The target is the programmed cell death toxin YdcE from Gemmataceae, possibly a single domain of it: MSAPFQQGRIVWVELLDPQGRNPKRRPAVVLTTSAEIRSDGEVVVAALSSQIDQSPPEVSVEVPWHRNGHPRTKLNRRNVVVCTWLVTVTVRSIRPDDLGGVVPLAELVRVLEIVRSLQNGANQPPPETEANS

The starting design is an 82-residue minibinder: MKYEILDIYFNQVYFDKKGELVFEFVAEVRDKDGNEKEIHIPMNKEHVKSIPGYKKDGYEGLEDFMEGLSAEQINKLIEKYQ

Folding the sequences together gives this model.
């Protein structure tokens, strides 16, 4: 049985836009490893956006969708994970009705590699081939 | 077979101390005494590359292959990682 609250889960949460404005219920993918998720703690999520062209492709990961809802993601329209749009959210604030599908492993790996590269870019050389899916 | 297999699913992926990916699946099992437990199956990239589903269709194939394993196959996999 899939855990409701695991890494790669899409959660629908109220997030401010990247400029800190316009609160809106948005899909976001849980990046915190499942072993570190605590019901009384916080998780890091990366927001999804249906505005595909609004972020650079090098920090965007398109996730699968289908008009009738994708079997894994449950998304019915095109979205990208915006890997620069990281938000910390309280686990208790996410209700069961806020839980969506899952980002498949291929896309999750690409997101994690991009996020790691961005964090290392502040302190370390970028990873070269490790960013590939 | 040592375990009754209740479920198997992808749990998490992370970078290890060397910066290499580790892929973890979880098997929910019941032992001969009736105790239910979770067995964590961490797989490095080398192991993932040996999985027929990965060889065929990459990570999508890996997920599909693992989800389709029989109870006998999952028990053999558990023995390898315990």
């Amino acid at each position: 049985m899939s855990a409701p609250f695991q890494q790669g889960r899409i959660v629908w949460v109220e997030l401010l836009d990247p400029q800190g404005r316009n609160p809106k219920r948005r899909p976001a993918v849980v990046l915190t490893t499942s072993a570190e998720i605590r019901s009384d703690g916080e998780v890091v999520v990366a927001a999804l956006s249906s505005q595909i062209d609004q972020s650079p492709p090098e920090v965007s990961v398109e996730v699968p969708w289908h008009r009738n809802g994708h079997p894994r993601t449950k998304l019915n329209r095109r979205n990208v994970v915006v890997c620069t749009w990281l938000v910390t959210v309280t686990v208790r604030s996410i209700r069961p009705d806020d839980l969506g599908g899952v980002v498949p492993l291929a896309e999750l790996v690409r997101v994690l590699e991009i996020v790691r590269s961005l964090q290392n870019g502040a302190n370390q050389p970028p990873p070269e081939t490790e960013a590939n899916s | 077979m040592k375990y009754e297999i209740l479920d198997i699913y992808f749990n998490q992926v992370y970078f290890d101390k060397k910066g290499e990916l580790v892929f973890e699946f979880v098997a929910e099992v019941r032992d001969k005494d009736g105790n239910e437990k979770e067995i964590h199956i961490p797989m490095n990239k080398e192991h993932v590359k040996s999985i027929p589903g990965y060889k065929k269709d990459g990570y999508e194939g890996l997920e599909d292959f693992m989800e389709g394993l029989s109870a006998e196959q999952i028990n053999k996999l558990i023995e390898k990682y315990q």

The site on the target comprises helical residues S34, A35, L105 to V109, L112, E113 and R116, and loop residues Q6, Q7, T33, R72 and P104. The binder meets it mainly with its first strand and second helix. All structures and binding effects here are model predictions, and experiments might show something different.

Each variant changes binder residues in the reference, the best design so far, which is initially the starting design.

The first variant combines V13L and Q73E. V13, in the first strand, makes a backbone hydrogen bond to target Q7 and touches target L108; Q73, in the third helix, has no lasting contact. If the reference acquires both, which way would predicted binding move?

Result: Probably nowhere, and the reference stays. L13 keeps the bond and also reaches target L105, V109 and L112, but binder F15 loses L112. The leucine may partly take over a neighbor's job. E73 remains uninvolved.

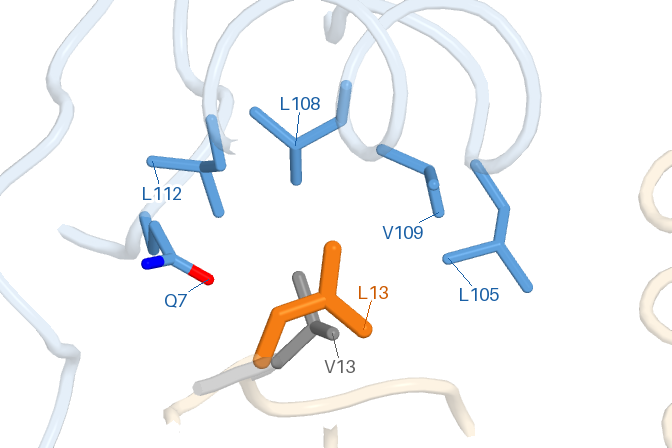
V13L beside target Q7, L105, L108, V109 and L112, with the old side chain gray, the new one orange and target residues blue. Here and below, any dashes link polar atoms that lie close in one sampled model; the discussion ignores those that don't recur across predictions.

Consider N11Y with E63D. N11, in the first strand, makes a backbone hydrogen bond to target S34. E63, in the second helix, touches target R72 and L105, forming a salt bridge with the former and a hydrogen bond to the latter's backbone. True or false: this variant is predicted to bind less tightly than the reference.

Result: False; predicted binding is tighter, and this becomes the reference. Y11 keeps the backbone bond, lies against target S34 and A35, and hydrogen-bonds to the A35 backbone. D63 retains both polar links. Binder Q12 gains target T33, and binder L21 and F23 gain V109, while binder Y59 leaves L105 and A106. The ring's added coverage plausibly helps, though this pair alone cannot assign credit.

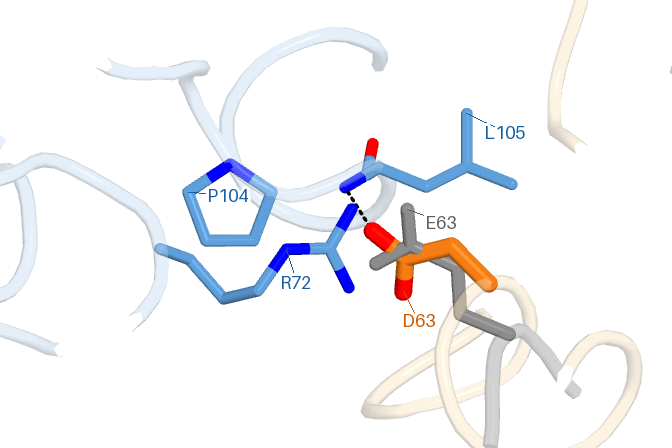
E63D with target R72, P104 and L105.

F15, in the first strand, rests against target L112, E113 and R116. Does F15L compromise predicted binding relative to the reference?

Result: Yes, severely. L15 reaches only target R116. Leucine is hydrophobic too, but it probably lacks the breadth to span this stretch of helix as a ring does.

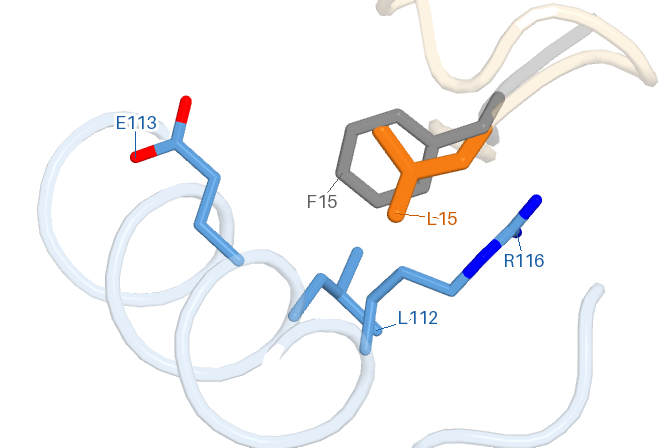
F15L with target L112, E113 and R116.

Y11 covers target S34 and A35 and hydrogen-bonds to both. Would Y11M be expected to hurt how the binder sticks?

Result: Yes, it is predicted to hurt badly. M11 keeps the S34 bond and touches both residues, but loses the A35 bond. Binder L21 loses target V109, and binder L62 and the D63 hydrogen bond come away from target L105, although binder Y59 regains it. A flexible chain may seat the binder less well than tyrosine's rigid ring.

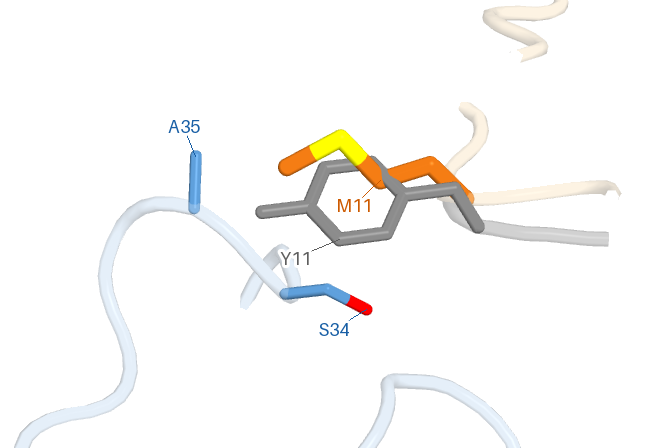
Y11M with target S34 and A35.

Take E60R with E67Y. E60, in a loop, only grazes target A106, while E67, in the second helix, forms a salt bridge with target R72. Is this variant likely to gain or lose predicted affinity?

Result: It is likely to lose predicted affinity. R60 merely brushes target A106 and E107, Y67 finds no stable partner, and binder D64 also loses its bridge to R72. Binder Y59 regains target L105 and A106, but binder V13 loses L105 and L21 loses V109. Losing two charge pairs is a plausible cause, though neither change is tested alone.

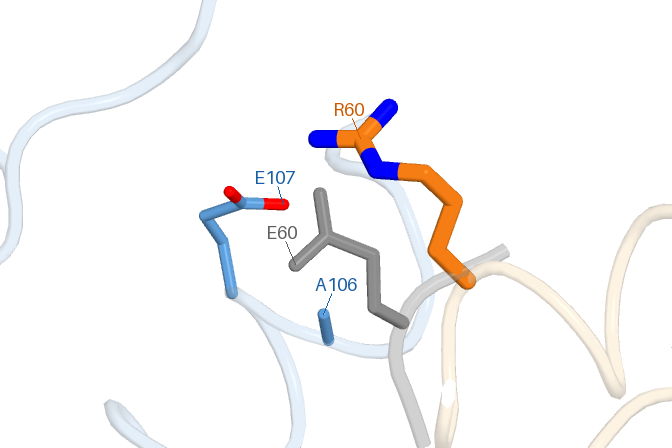
E60R with target A106 and E107.

Another variant pairs V13M with E60F. In this reference, V13 bonds to target Q7 through its backbone and touches L105 and L108, while E60 skims target A106. Is the variant predicted to be worse at binding?

Result: Yes, far worse. M13 keeps its contacts and adds target V109 and L112, while F60 still only skims A106. The contacts do not explain the drop: leucine at 13 reaches the same residues with no predicted penalty, and either change could be responsible.

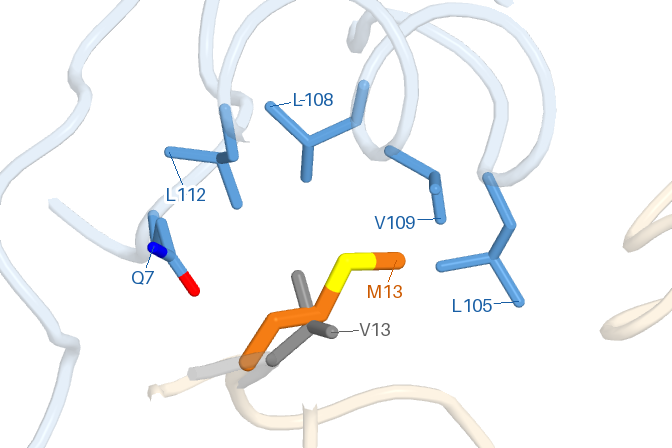
V13M with target Q7, L105, L108, V109 and L112.

Suppose the reference acquires Y11E, replacing the ring that lies over target S34 and A35. In which direction would predicted binding move?

Result: Downward, most likely, and steeply. E11 retains only the backbone bond to target S34. A charged, flexible side chain seems a poor substitute for a flat ring over these small, uncharged residues.

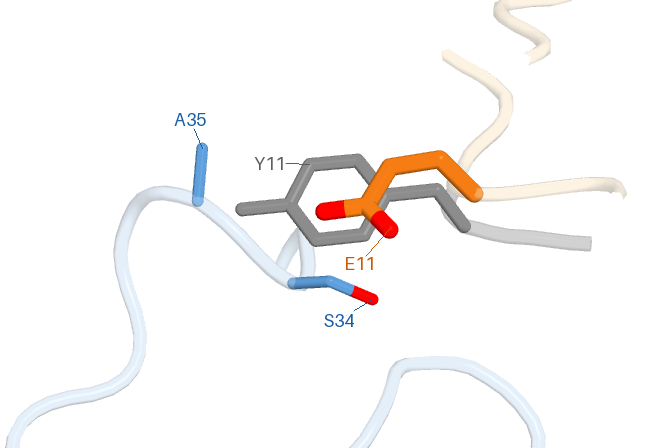
Y11E with target S34 and A35.

G58 sits in a loop, just within reach of target A106. True or false: the G58K variant is predicted to bind less tightly than the reference.

Result: False; it is predicted to bind more tightly and becomes the reference, retaining N11Y and E63D. K58 is just as marginal a contact, but binder F25 now meets target L105. Replacing a flexible glycine may settle the loop and nearby side chains, though no direct lysine contact explains the gain.

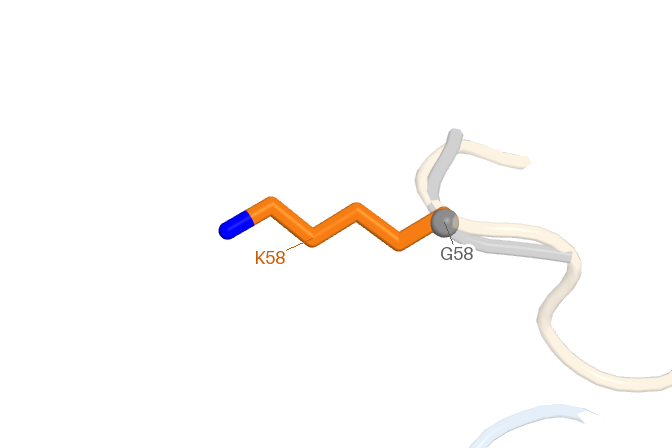
G58K, with no target residue near enough to be drawn.

In the new reference, D63 touches target L105 and hydrogen-bonds to its backbone, without a salt bridge to R72. Does D63W compromise predicted binding?

Result: Yes, it does. W63 lies against target R72, V102 and P104 but gives up both links to L105, and binder F25 loses L105 too. Aspartate can accept a hydrogen bond from an exposed backbone NH near the start of a helix; tryptophan's side chain cannot, which probably outweighs its new contacts.

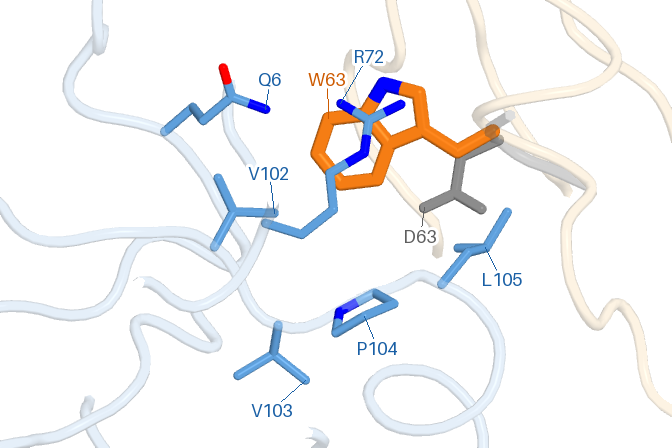
D63W with target Q6, R72 and V102 to L105.

Now take Y11N with Y59D. Y11 still covers target S34 and A35, though its A35 hydrogen bond is absent in this reference. Y59, in a loop, touches target V109. Would the pair be expected to hurt binding?

Result: Yes, it is predicted to hurt. N11 keeps only the backbone bond to target S34, D59 makes no lasting contact, and binder L21 and F23 both lose target V109. Two rings go at once, so either could matter; an aspartate is unlikely to suit the nonpolar surface around V109.

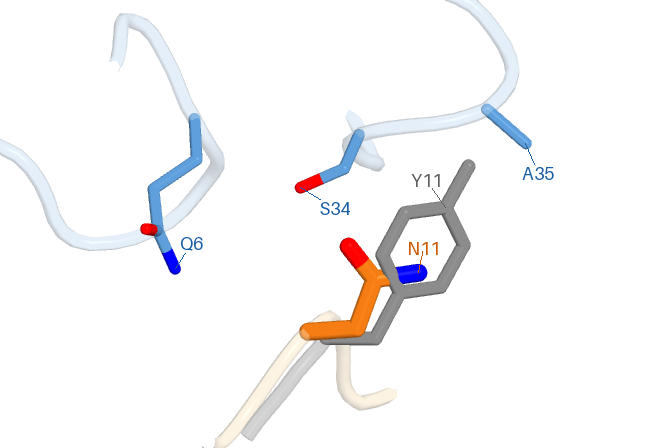
Y11N with target Q6, S34 and A35.

D64, in the second helix, forms a salt bridge with target R72. Assess whether D64Q is likely to gain or lose predicted affinity.

Result: Likely neither, so the reference stays. Q64 rests against target R72 without the charge pairing, and binder F25 loses target L105. This bridge appears dispensable, perhaps because binder E67 still offers R72 an acidic partner.

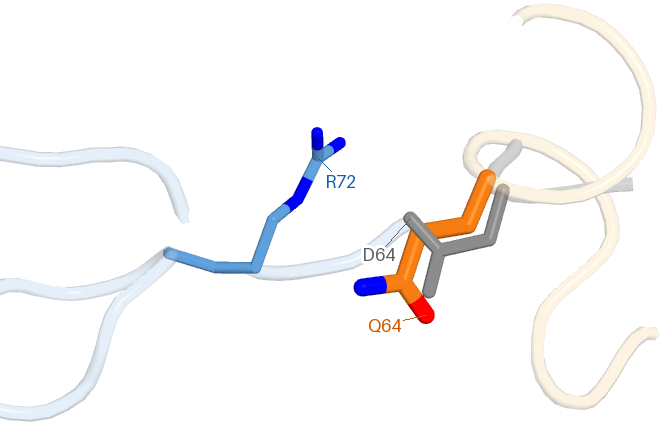
D64Q with target R72.

D63N removes the charge from the side chain that touches target L105 and bonds to its backbone. Is this variant predicted to be worse at binding than the reference?

Result: No, it is about equivalent and is not carried forward. N63 keeps both links to target L105 and also touches R72. Asparagine can accept the same hydrogen bond, suggesting that this ability matters more than charge.

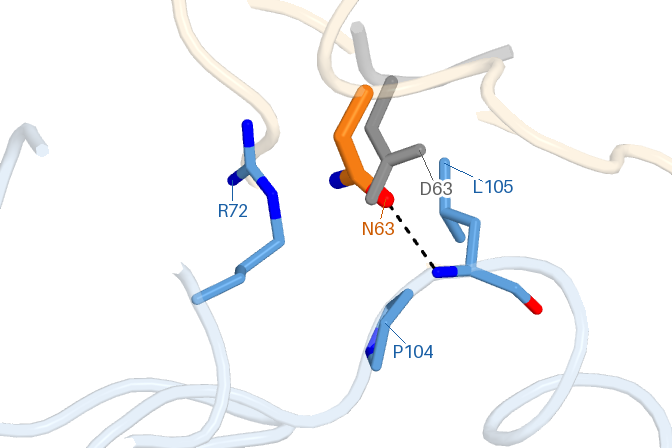
D63N with target R72, P104 and L105.

D63E lengthens that same side chain beside target L105, restoring the starting residue. If the reference acquires it, where would predicted binding go?

Result: It most likely stays flat, and D63 is retained. E63 preserves the contact and hydrogen bond with target L105, although binder F25 loses that leucine. Since either acid serves here, the earlier gain from N11Y with E63D probably comes mainly from the tyrosine.

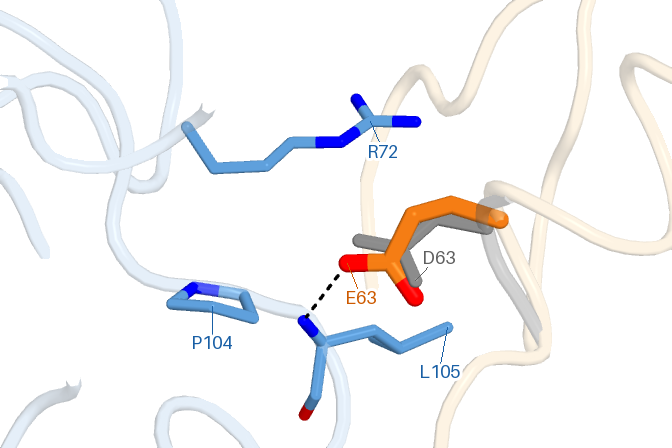
D63E with target R72, P104 and L105.

Consider F10M with K58R. F10, in the first strand, makes a backbone hydrogen bond to target Q6 and touches L105 and L108; K58 grazes target A106. True or false: this variant is predicted to bind less tightly.

Result: False; predicted binding is roughly equal, and the reference stays. M10 keeps target Q6 and L105 but loses L108, while R58 sits near another positive charge, target R110. Binder V13 shifts from target L105 and L108 to L112, binder Y59 gains L105, and binder F23 loses V109. The hydrophobic contacts seem able to rearrange, though the two changes could also offset each other.

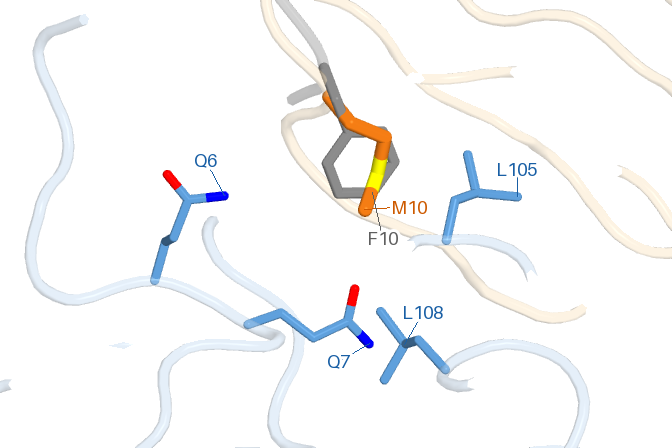
F10M with target Q6, Q7, L105 and L108.

Take F15D with L62V. F15 spans target L112, E113 and R116, and L62, in the second helix, touches target L105. Does the pair compromise predicted binding?

Result: Yes, severely. The variant cannot be placed reliably on the target, so its contacts are unknown. Aspartate would put a small, charged group by target L112 and E113, where even leucine falls short. That is a likely cause, but the shorter V62 may contribute.

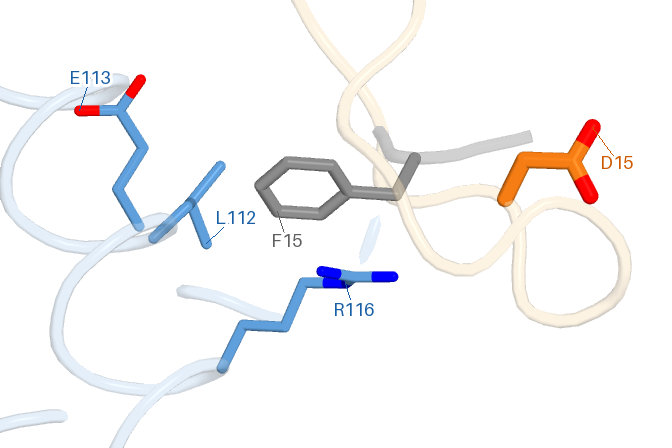
F15D with target L112, E113 and R116, the variant overlaid on the reference's pose.

Another variant joins Q12I and E60M. Q12, in the first strand, touches target T33 and hydrogen-bonds to the backbone of S34 and A35. E60 lies near a fellow acid, target E107. Would these changes be expected to hurt binding?

Result: Yes, they are predicted to hurt. I12 touches target T33 and S34, but its nonpolar side chain cannot make those hydrogen bonds. M60 removes the possible repulsion and only brushes target A106. The lost bonds are a reasonable explanation, although every variant that changes E60 also fares worse, always alongside another change.

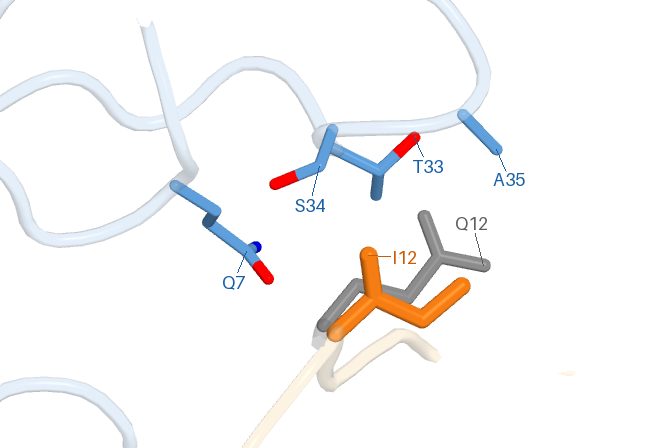
Q12I with target Q7, T33, S34 and A35.

The best design overall carries N11Y, G58K and E63D. Its modelled interface is confident, and it is predicted to bind far better than the starting design: MKYEILDIYFYQVYFDKKGELVFEFVAEVRDKDGNEKEIHIPMNKEHVKSIPGYKKDKYEGLDDFMEGLSAEQINKLIEKYQ

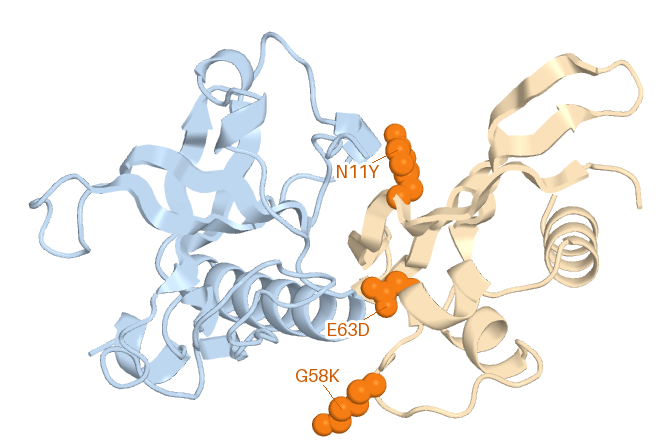
The whole final complex, with the target pale blue, the binder pale orange and the side chains that differ from the start as orange spheres.

For this target, the predictions favor a first strand that hydrogen-bonds through its backbone to target Q6, S34 and Q7 from binder positions 10, 11 and 13. The clearest side-chain preferences are tyrosine at 11, over target S34 and A35, and phenylalanine at 15, across target L112, E113 and R116. Glutamine at 12 probably helps by bonding to the target backbone.

Target L105, L108 and V109 are covered by hydrophobic side chains at binder 10, 13, 21, 23, 25, 59 and 62, with some apparent room for substitution at 10 and 13. Position 63 favors a hydrogen-bond acceptor for the target L105 backbone, whether aspartate, asparagine or glutamate. Lysine is preferred to glycine at 58, possibly for an indirect reason. Binder 64 can do without its charge, but keeping an acid at 67 for target R72 looks prudent.

The predictions argue against replacing the rings at 11 and 15 with flexible or charged side chains, or trading the hydrogen bond at 63 for bulk. They also counsel caution in changing Q12, Y59 or E60, and show that a side chain with more contacts does not always raise predicted affinity.